Nanobody design against a chemoreceptor zinc-binding domain-containing protein from Iodobacter

Target sequence: MGIFSYFFGKEKSKIDTYEPWELGLDLDAAINAHQNWKNRLELYLSENSTENLDPDIISCDDKCDLGKWIYSDKTSSIRSTEQYKTLLAAHKKFHYSAGNVVILSRLGKKEQANSAFENEYKLISEKVVFILDSMKRHTSF

Starting nanobody, numbered sequentially along the chain: QVQLVESGGGLVQAEGSLRLSCLVSGDVRRIRSVGWYRQAPGKQREFVARIIRDFFINYADSVRGRFTISKDNSKKTLYLQMGSLQPEDTAVYYCRLDLGGSYWGQGTQVTVSS

The two are predicted to dock like this:
């Protein structure tokens, strides 16, 4: 109770002084998780991975922490911004492209899977990471 | 010690344009948001436009497409470019800086005549 109460109390206090969208997303963790997908897919394509990757799950953009945040009530105040719309679209394409790489690999289409990885997945992955990294910037006047 | 000084208000004809400035002085770091609010006589202060963490830009529906918020860090100035002004835009405009707590300027009067 103590450590759990301390944790939730501390989070609630931060909410009281920040915009709702600033809660529920650790940008560093989100960037790291999305960068790790590149390595996971490389290993999967090279058959050096023991993971059983399910493309139906991977293609869903609402199951990872970033996706949960994007679709959460916390983002209601920023949903009309061009920047939010760009992030939503890029993140959705990230998951779709990752799933497509796995599907093509499972079908034995190695050249097509590699092409999807190099020419579609990697580009959208870099865009998502760039957007998230841009969100970390604070400026002084 | 943070100070916000608005300027650029005045009397303008309907359909006219005006640019407001908010000069920020003091040691200001880790800005959460910076923006403009307005208060017409007898009304509650209302949100106009805001830049959030130097990335997200948000507008009140009543000004979207007519007003543009921008920030020049080298001049320590927040701007509000107001176009297609209407009499209902008449108000005192306040600059707001959010660092976890709010700082407000004294306001600048904008009067739009028909």

Every structure and effect on binding below comes from computation, not experiment.

1. Is the variant with arginine 29 to serine and isoleucine 31 to arginine in CDR1, plus phenylalanine 55 to asparagine in CDR2, a poorer binder than the starting baseline? Prediction: yes, a poorer binder. Two hydrophobic side chains become polar and a charge moves, but neither design docks reliably, so contacts cannot explain the decline.

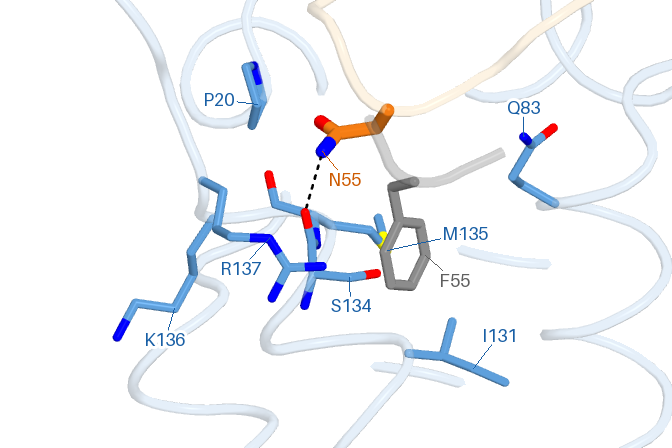
Phenylalanine 55 to asparagine near target Gln83, Ile131, Ser134 and Met135, with the old side chain gray, the new one orange and target residues blue. The close-ups each come from a single predicted structure, whose polar contacts are dashed; only those that persist from model to model count as bonds in the text.

2. Would phenylalanine 56 to asparagine, in CDR2, make the nanobody bind less well than the baseline? Prediction: yes, less well. Replacing an aromatic ring with a small amide may remove useful hydrophobic surface, though the placement is uncertain both before and after.

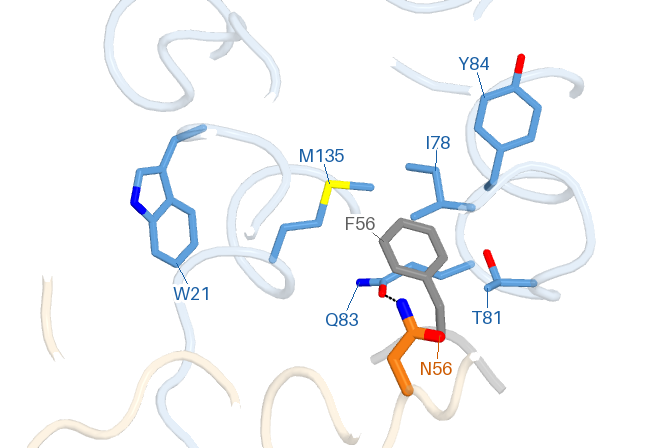
Phenylalanine 56 to asparagine near target Ile78, Thr81, Tyr84 and Met135.

3. What are arginine 32 to leucine in CDR1, and phenylalanine 55 to methionine and phenylalanine 56 to tyrosine in CDR2, likely to do to binding? Prediction: likely diminish it. The CDR2 substitutions are fairly conservative, while the CDR1 substitution removes a charge. No dependable binding mode emerges, and the starting design remains the baseline.

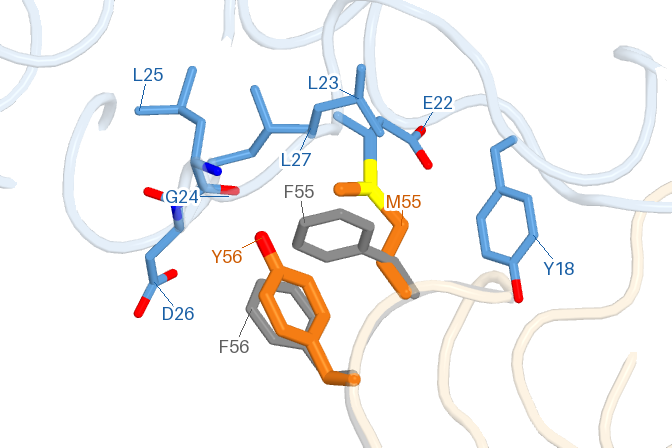
Phenylalanine 55 to methionine and phenylalanine 56 to tyrosine near target Tyr18 and Glu22 to Leu27, with the old binder laid onto the new pose.

4. Should I prioritize arginine 29 to lysine, in CDR1? Prediction: yes, binding rises greatly. The nanobody now settles into a credible pose. Lys29 keeps the positive charge but only grazes target Thr139 and Ser140, so its own contacts hardly explain the gain. The effect may be indirect, through the loop's conformation. This variant becomes the baseline.

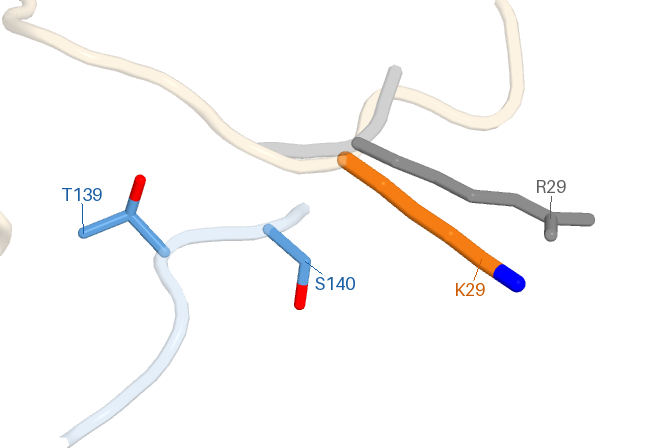
Arginine 29 to lysine beside target Thr139 and Ser140, with the old binder laid onto the new pose.

5. Is the variant with asparagine 58 to glutamate, in CDR2, a poorer binder than the baseline? Prediction: yes, a poorer binder. Asn58 hydrogen-bonds to target Ser80 and the backbone of Ser77, and rests against Thr81. With Glu58, the pose becomes uncertain. Glutamate is longer and lacks the amide's hydrogen-bond donor, which may matter in this particular arrangement.

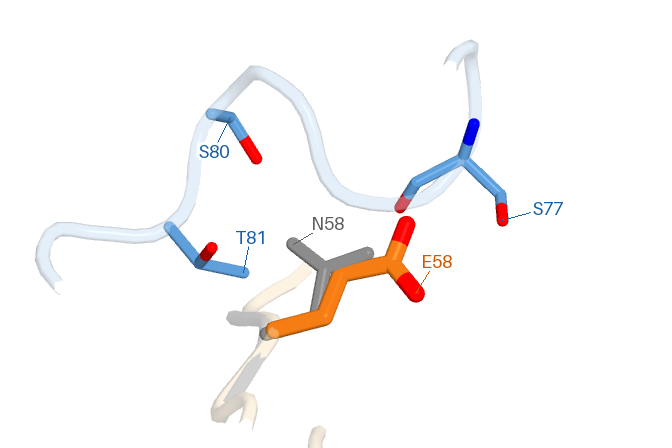
Asparagine 58 to glutamate beside target Ser77, Ser80 and Thr81.

6. Would a variant with valine 28 to tryptophan and isoleucine 31 to leucine in CDR1, plus aspartate 54 to serine in CDR2, bind less well than the baseline? Prediction: yes, far less well. In the baseline, Val28 forms a backbone hydrogen bond with the target's C-terminal Phe141. Ile31 hydrogen-bonds through its backbone to target Thr139 and lies against Thr139, Ser140 and Phe141, while Asp54 also touches Thr139. The variant has no reliable pose, perhaps because all three substitutions disturb this hold on the target's tail.

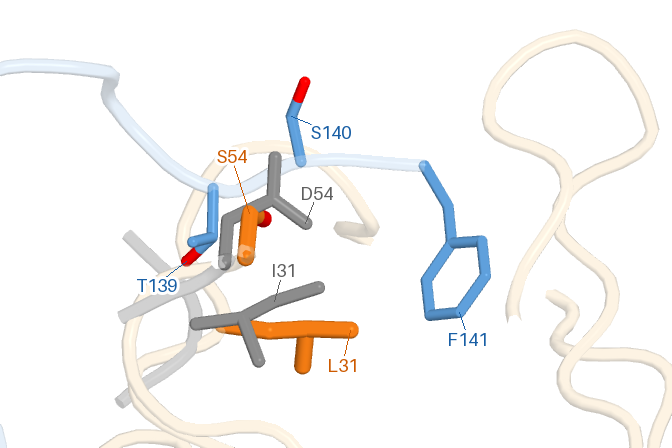
Isoleucine 31 to leucine and aspartate 54 to serine near target Thr139, Ser140 and Phe141, with the variant laid onto the earlier pose.

7. What are isoleucine 31 to histidine in CDR1, and arginine 53 to phenylalanine and phenylalanine 55 to threonine in CDR2, likely to do to binding? Prediction: likely diminish it sharply. Besides Ile31's hold on the tail, the baseline has Arg53 against target Leu23 and Phe55 against the target's helical residues Gln83, Ile131, Ser134 and Met135. The variant cannot be placed with confidence. Threonine probably covers that partly hydrophobic patch poorly, though its effect is not isolated.

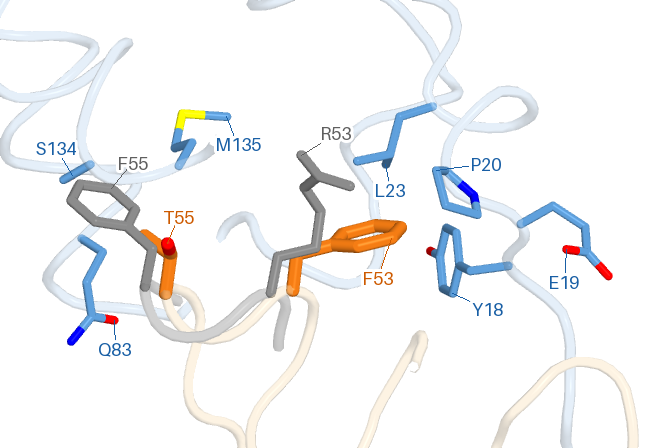
Arginine 53 to phenylalanine and phenylalanine 55 to threonine near target Leu23, Gln83, Ser134 and Met135.

8. Should I prioritize arginine 32 to glutamate in CDR1, with arginine 53 to asparagine and phenylalanine 55 to leucine in CDR2? Prediction: no, binding falls steeply. Baseline Arg32 and Arg53 lean on target Trp21 and Leu23, respectively, and Phe55 covers the helical patch. No dependable pose remains. Shorter side chains may miss these surfaces, and losing both positive charges may be costly near the target's acidic Glu19 and Glu22.

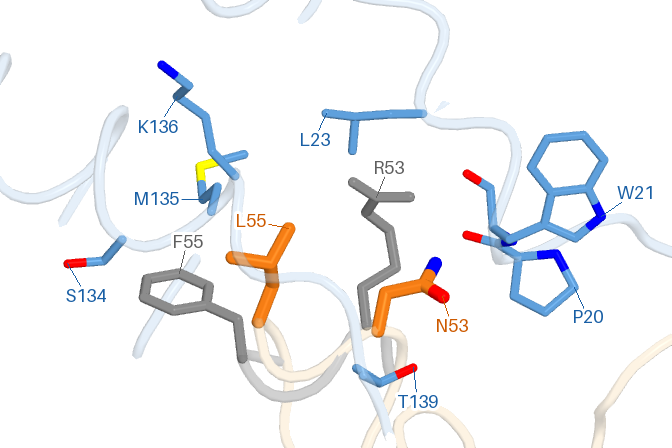
Phenylalanine 55 to leucine and arginine 53 to asparagine near target Trp21, Leu23, Ser134 and Met135, with the variant laid onto the earlier pose.

9. Is the variant with lysine 29 to threonine and valine 34 to tryptophan in CDR1, plus arginine 96 to tyrosine in CDR3, a poorer binder than the baseline? Prediction: yes, much poorer. In the baseline, Lys29 brushes the target's tail, Val34 sits against target Phe141, and Arg96 forms a salt bridge with target Asp16. The variant docks unreliably. Tyrosine cannot preserve the charge pair, and tryptophan may crowd Phe141.

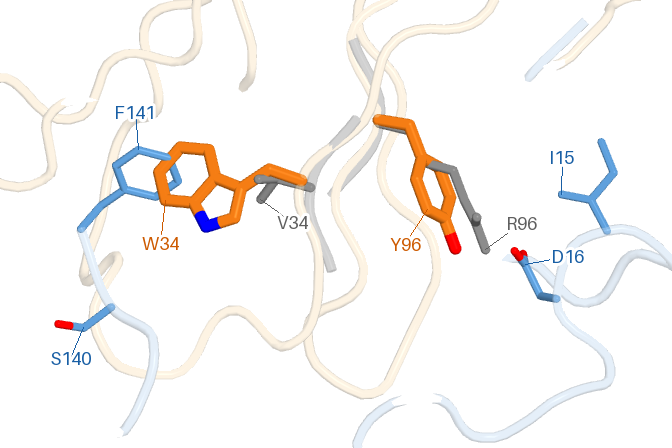
Arginine 96 to tyrosine and valine 34 to tryptophan near target Asp16 and Phe141, with the variant laid onto the earlier pose.

10. Would a CDR3 variant with arginine 96 to serine, aspartate 98 to arginine and tyrosine 103 to methionine bind less well than the baseline? Prediction: yes, far less well. The pose again becomes uncertain. Of these residues, only Arg96 has a steady baseline contact, so losing its salt bridge to target Asp16 is a plausible cause. The other substitutions could also reshape the loop.

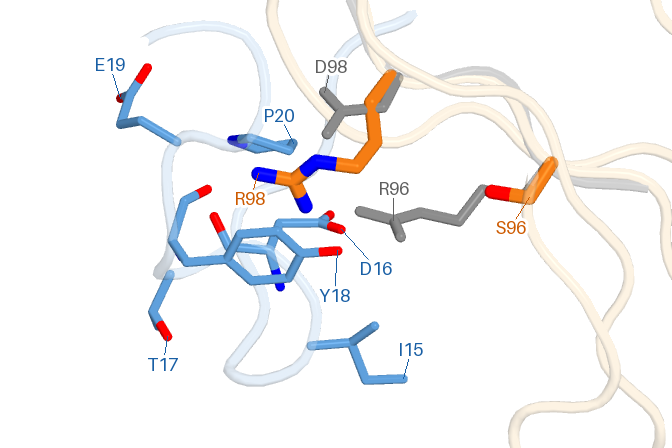
Aspartate 98 to arginine and arginine 96 to serine near target Ile15 to Pro20, with the variant laid onto the earlier pose.

11. What is leucine 99 to alanine, in CDR3, likely to do to binding? Prediction: likely diminish it. Leu99 has no lasting target contact, and Ala99 only skims target Ile15, but the nanobody shifts. Its Asp54 gains a hydrogen bond to target Thr139, which its Lys71 now touches. However, binder Val28, Arg30 and Ile31 each lose a backbone hydrogen bond to the tail, which may outweigh those gains.

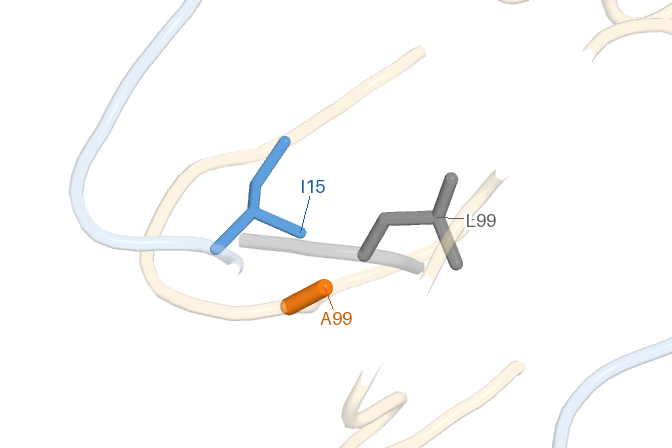
Leucine 99 to alanine beside target Ile15.

12. Should I prioritize lysine 29 to tyrosine and arginine 32 to isoleucine in CDR1, with phenylalanine 55 to isoleucine in CDR2? Prediction: no, binding drops sharply. The baseline contacts at stake are Lys29 with the target's tail, Arg32 with target Trp21, and Phe55 with the helical patch. No credible pose survives. Branched isoleucine may be a poor replacement for a flat ring or a long, flexible arginine, but the causes cannot be separated.

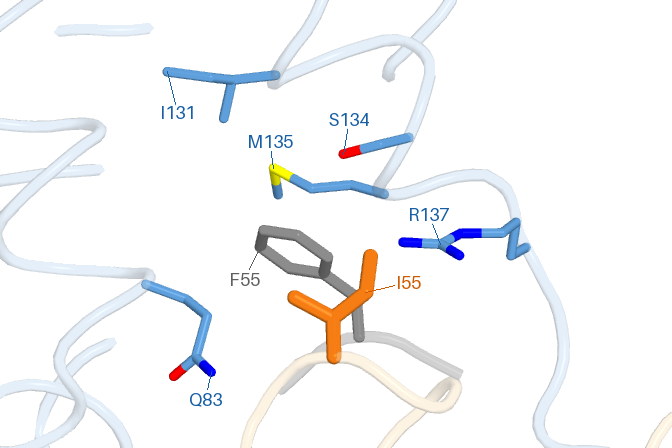
Phenylalanine 55 to isoleucine near target Gln83, Ile131, Ser134 and Met135.

13. Is the variant with arginine 53 to tryptophan, in CDR2, a poorer binder than the baseline? Prediction: no, a roughly equivalent binder. Trp53 keeps the contact with target Leu23 and also reaches Ile78. As the pose shifts, binder Ile52 meets target Ile78 and binder Phe56 meets Thr81. Meanwhile, target Thr139 loses a hydrogen bond from Ile31's backbone and its contact with Asp54. Gains and losses seem to cancel, and the baseline remains the Lys29 design.

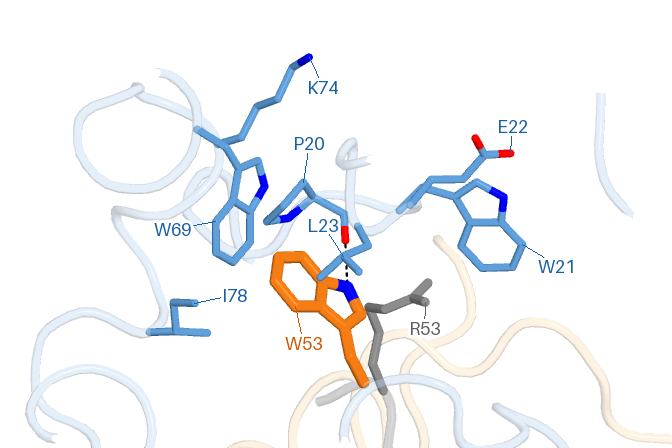
Arginine 53 to tryptophan near target Trp21, Leu23, Lys74 and Ile78.

14. Would a variant with arginine 53 to tryptophan and asparagine 58 to glutamate in CDR2, plus glycine 100 to serine in CDR3, bind less well than the baseline? Prediction: no, it would bind far better. Where Arg53 meets only target Leu23, Trp53 nestles among Trp21, Glu22, Leu23, Lys74 and Ile78 and hydrogen-bonds to Pro20's backbone. An indole suits this site, offering both a broad nonpolar face and a donor. Glu58 gives up Asn58's hydrogen bonds for faint contacts, and Ser100 grazes target Trp21, whereas Gly100 has no steady partner. The pose shifts: binder Arg30 reaches target Trp21, and binder Arg32 meets Pro20 and hydrogen-bonds to Ser77, while Arg30, Ile31 and Asp54 loosen their hold on target Thr139. Neither Trp53 nor Glu58 helps alone, and Ser100 is untested alone, so the credit goes to the combination. All three enter the baseline.

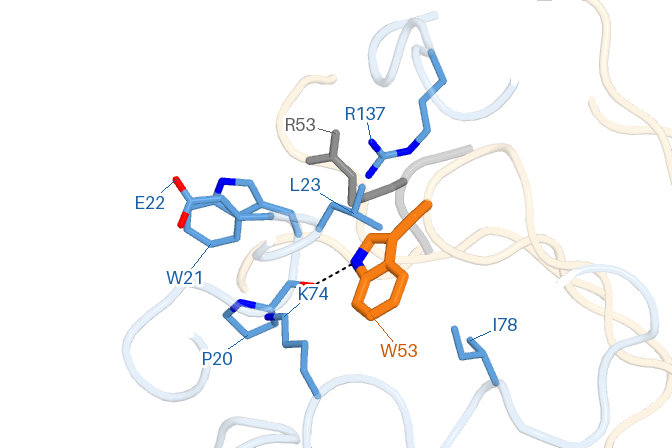
Arginine 53 to tryptophan among target Pro20, Trp21, Glu22, Leu23, Lys74 and Ile78.

15. What are tryptophan 53 to glutamate, aspartate 54 to glutamate and glutamate 58 to threonine, all in CDR2, likely to do to binding? Prediction: likely diminish it greatly. Baseline Trp53 fills its site, Asp54 rests on target Arg137, and Glu58 lightly touches target Ser77, Ser80 and Thr81. The variant has no dependable pose. Glu53 is a plausible culprit, since it removes the ring and brings negative charge toward target Glu22.

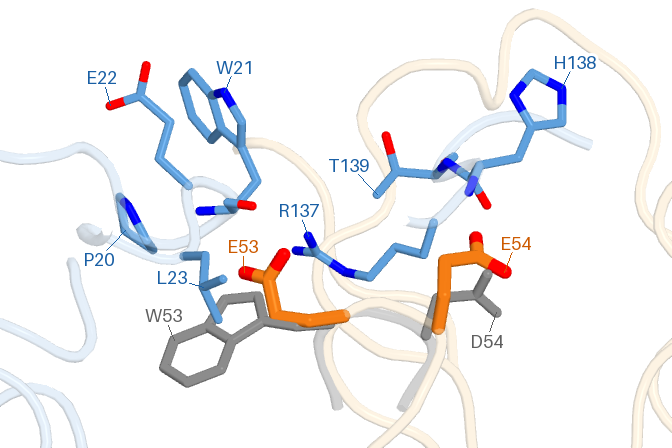
Tryptophan 53 to glutamate and aspartate 54 to glutamate near target Pro20 to Leu23 and Arg137, with the variant laid onto the earlier pose.

16. Should I prioritize isoleucine 57 to phenylalanine in CDR2, with leucine 97 to isoleucine and leucine 99 to alanine in CDR3? Prediction: yes, binding rises. Phe57 keeps Ile57's backbone hydrogen bond to target Gln83 and adds packing against it. Ile97 presses on target Phe141, which Leu97 only grazes, although binder Lys76 loses contact with that residue. Ala99, like Leu99, just brushes target Trp21. Closer packing at 57 and 97 may explain the gain, but neither is tested alone. All three are kept.

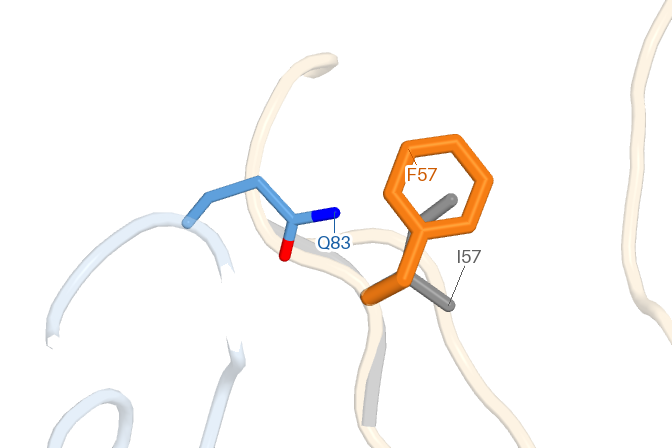
Isoleucine 57 to phenylalanine beside target Gln83.

Variant 16 is the best design overall, with a confidently modelled interface and far stronger predicted binding than the start. It carries Lys29, Trp53, Phe57, Glu58, Ile97, Ala99 and Ser100.

Final sequence: QVQLVESGGGLVQAEGSLRLSCLVSGDVKRIRSVGWYRQAPGKQREFVARIIWDFFFEYADSVRGRFTISKDNSKKTLYLQMGSLQPEDTAVYYCRIDASGSYWGQGTQVTVSS

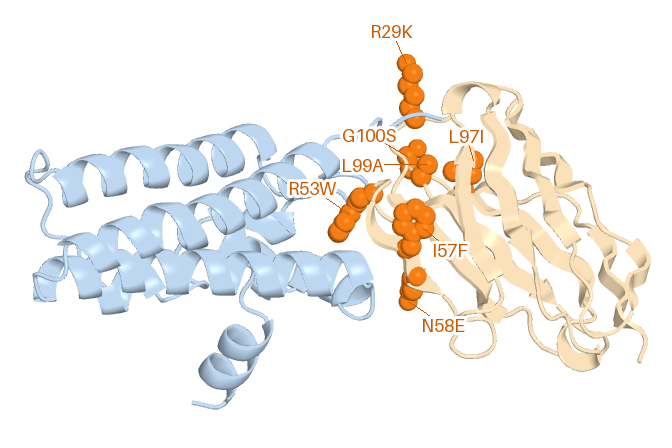
The final complex, with the target pale blue, the binder pale orange and side chains that differ from the start shown as orange spheres.

The predictions favor an aromatic CDR2. Binder Trp53 fits between the target's Pro20 to Leu23 loop and its Lys74 and Ile78, with binder Ile52 also meeting Ile78. Phe55 covers the target's Ile131 and Met135 patch, Phe56 contacts target Trp69, Ile78, Thr81, Gln83, Tyr84 and Met135, and Phe57 lies against target Gln83.

They also favor compact hydrophobic residues around target Phe141: binder Val24, Ile31, Val34 and Ile97, supported by framework Lys71 and Val28's backbone hydrogen bond. Long arginines at binder 30 and 32 suit target Trp21, and lysine is preferred at 29 despite its scant contact.

The predictions discourage small polar residues at binder 55 and 56, glutamate at 53, tryptophan at 28 or 34, and replacing Arg32 or Arg96, although most of this evidence comes from combined substitutions. Glu58 and Ala99 each lower predicted binding alone yet appear in the best design, so both are favored only in combination.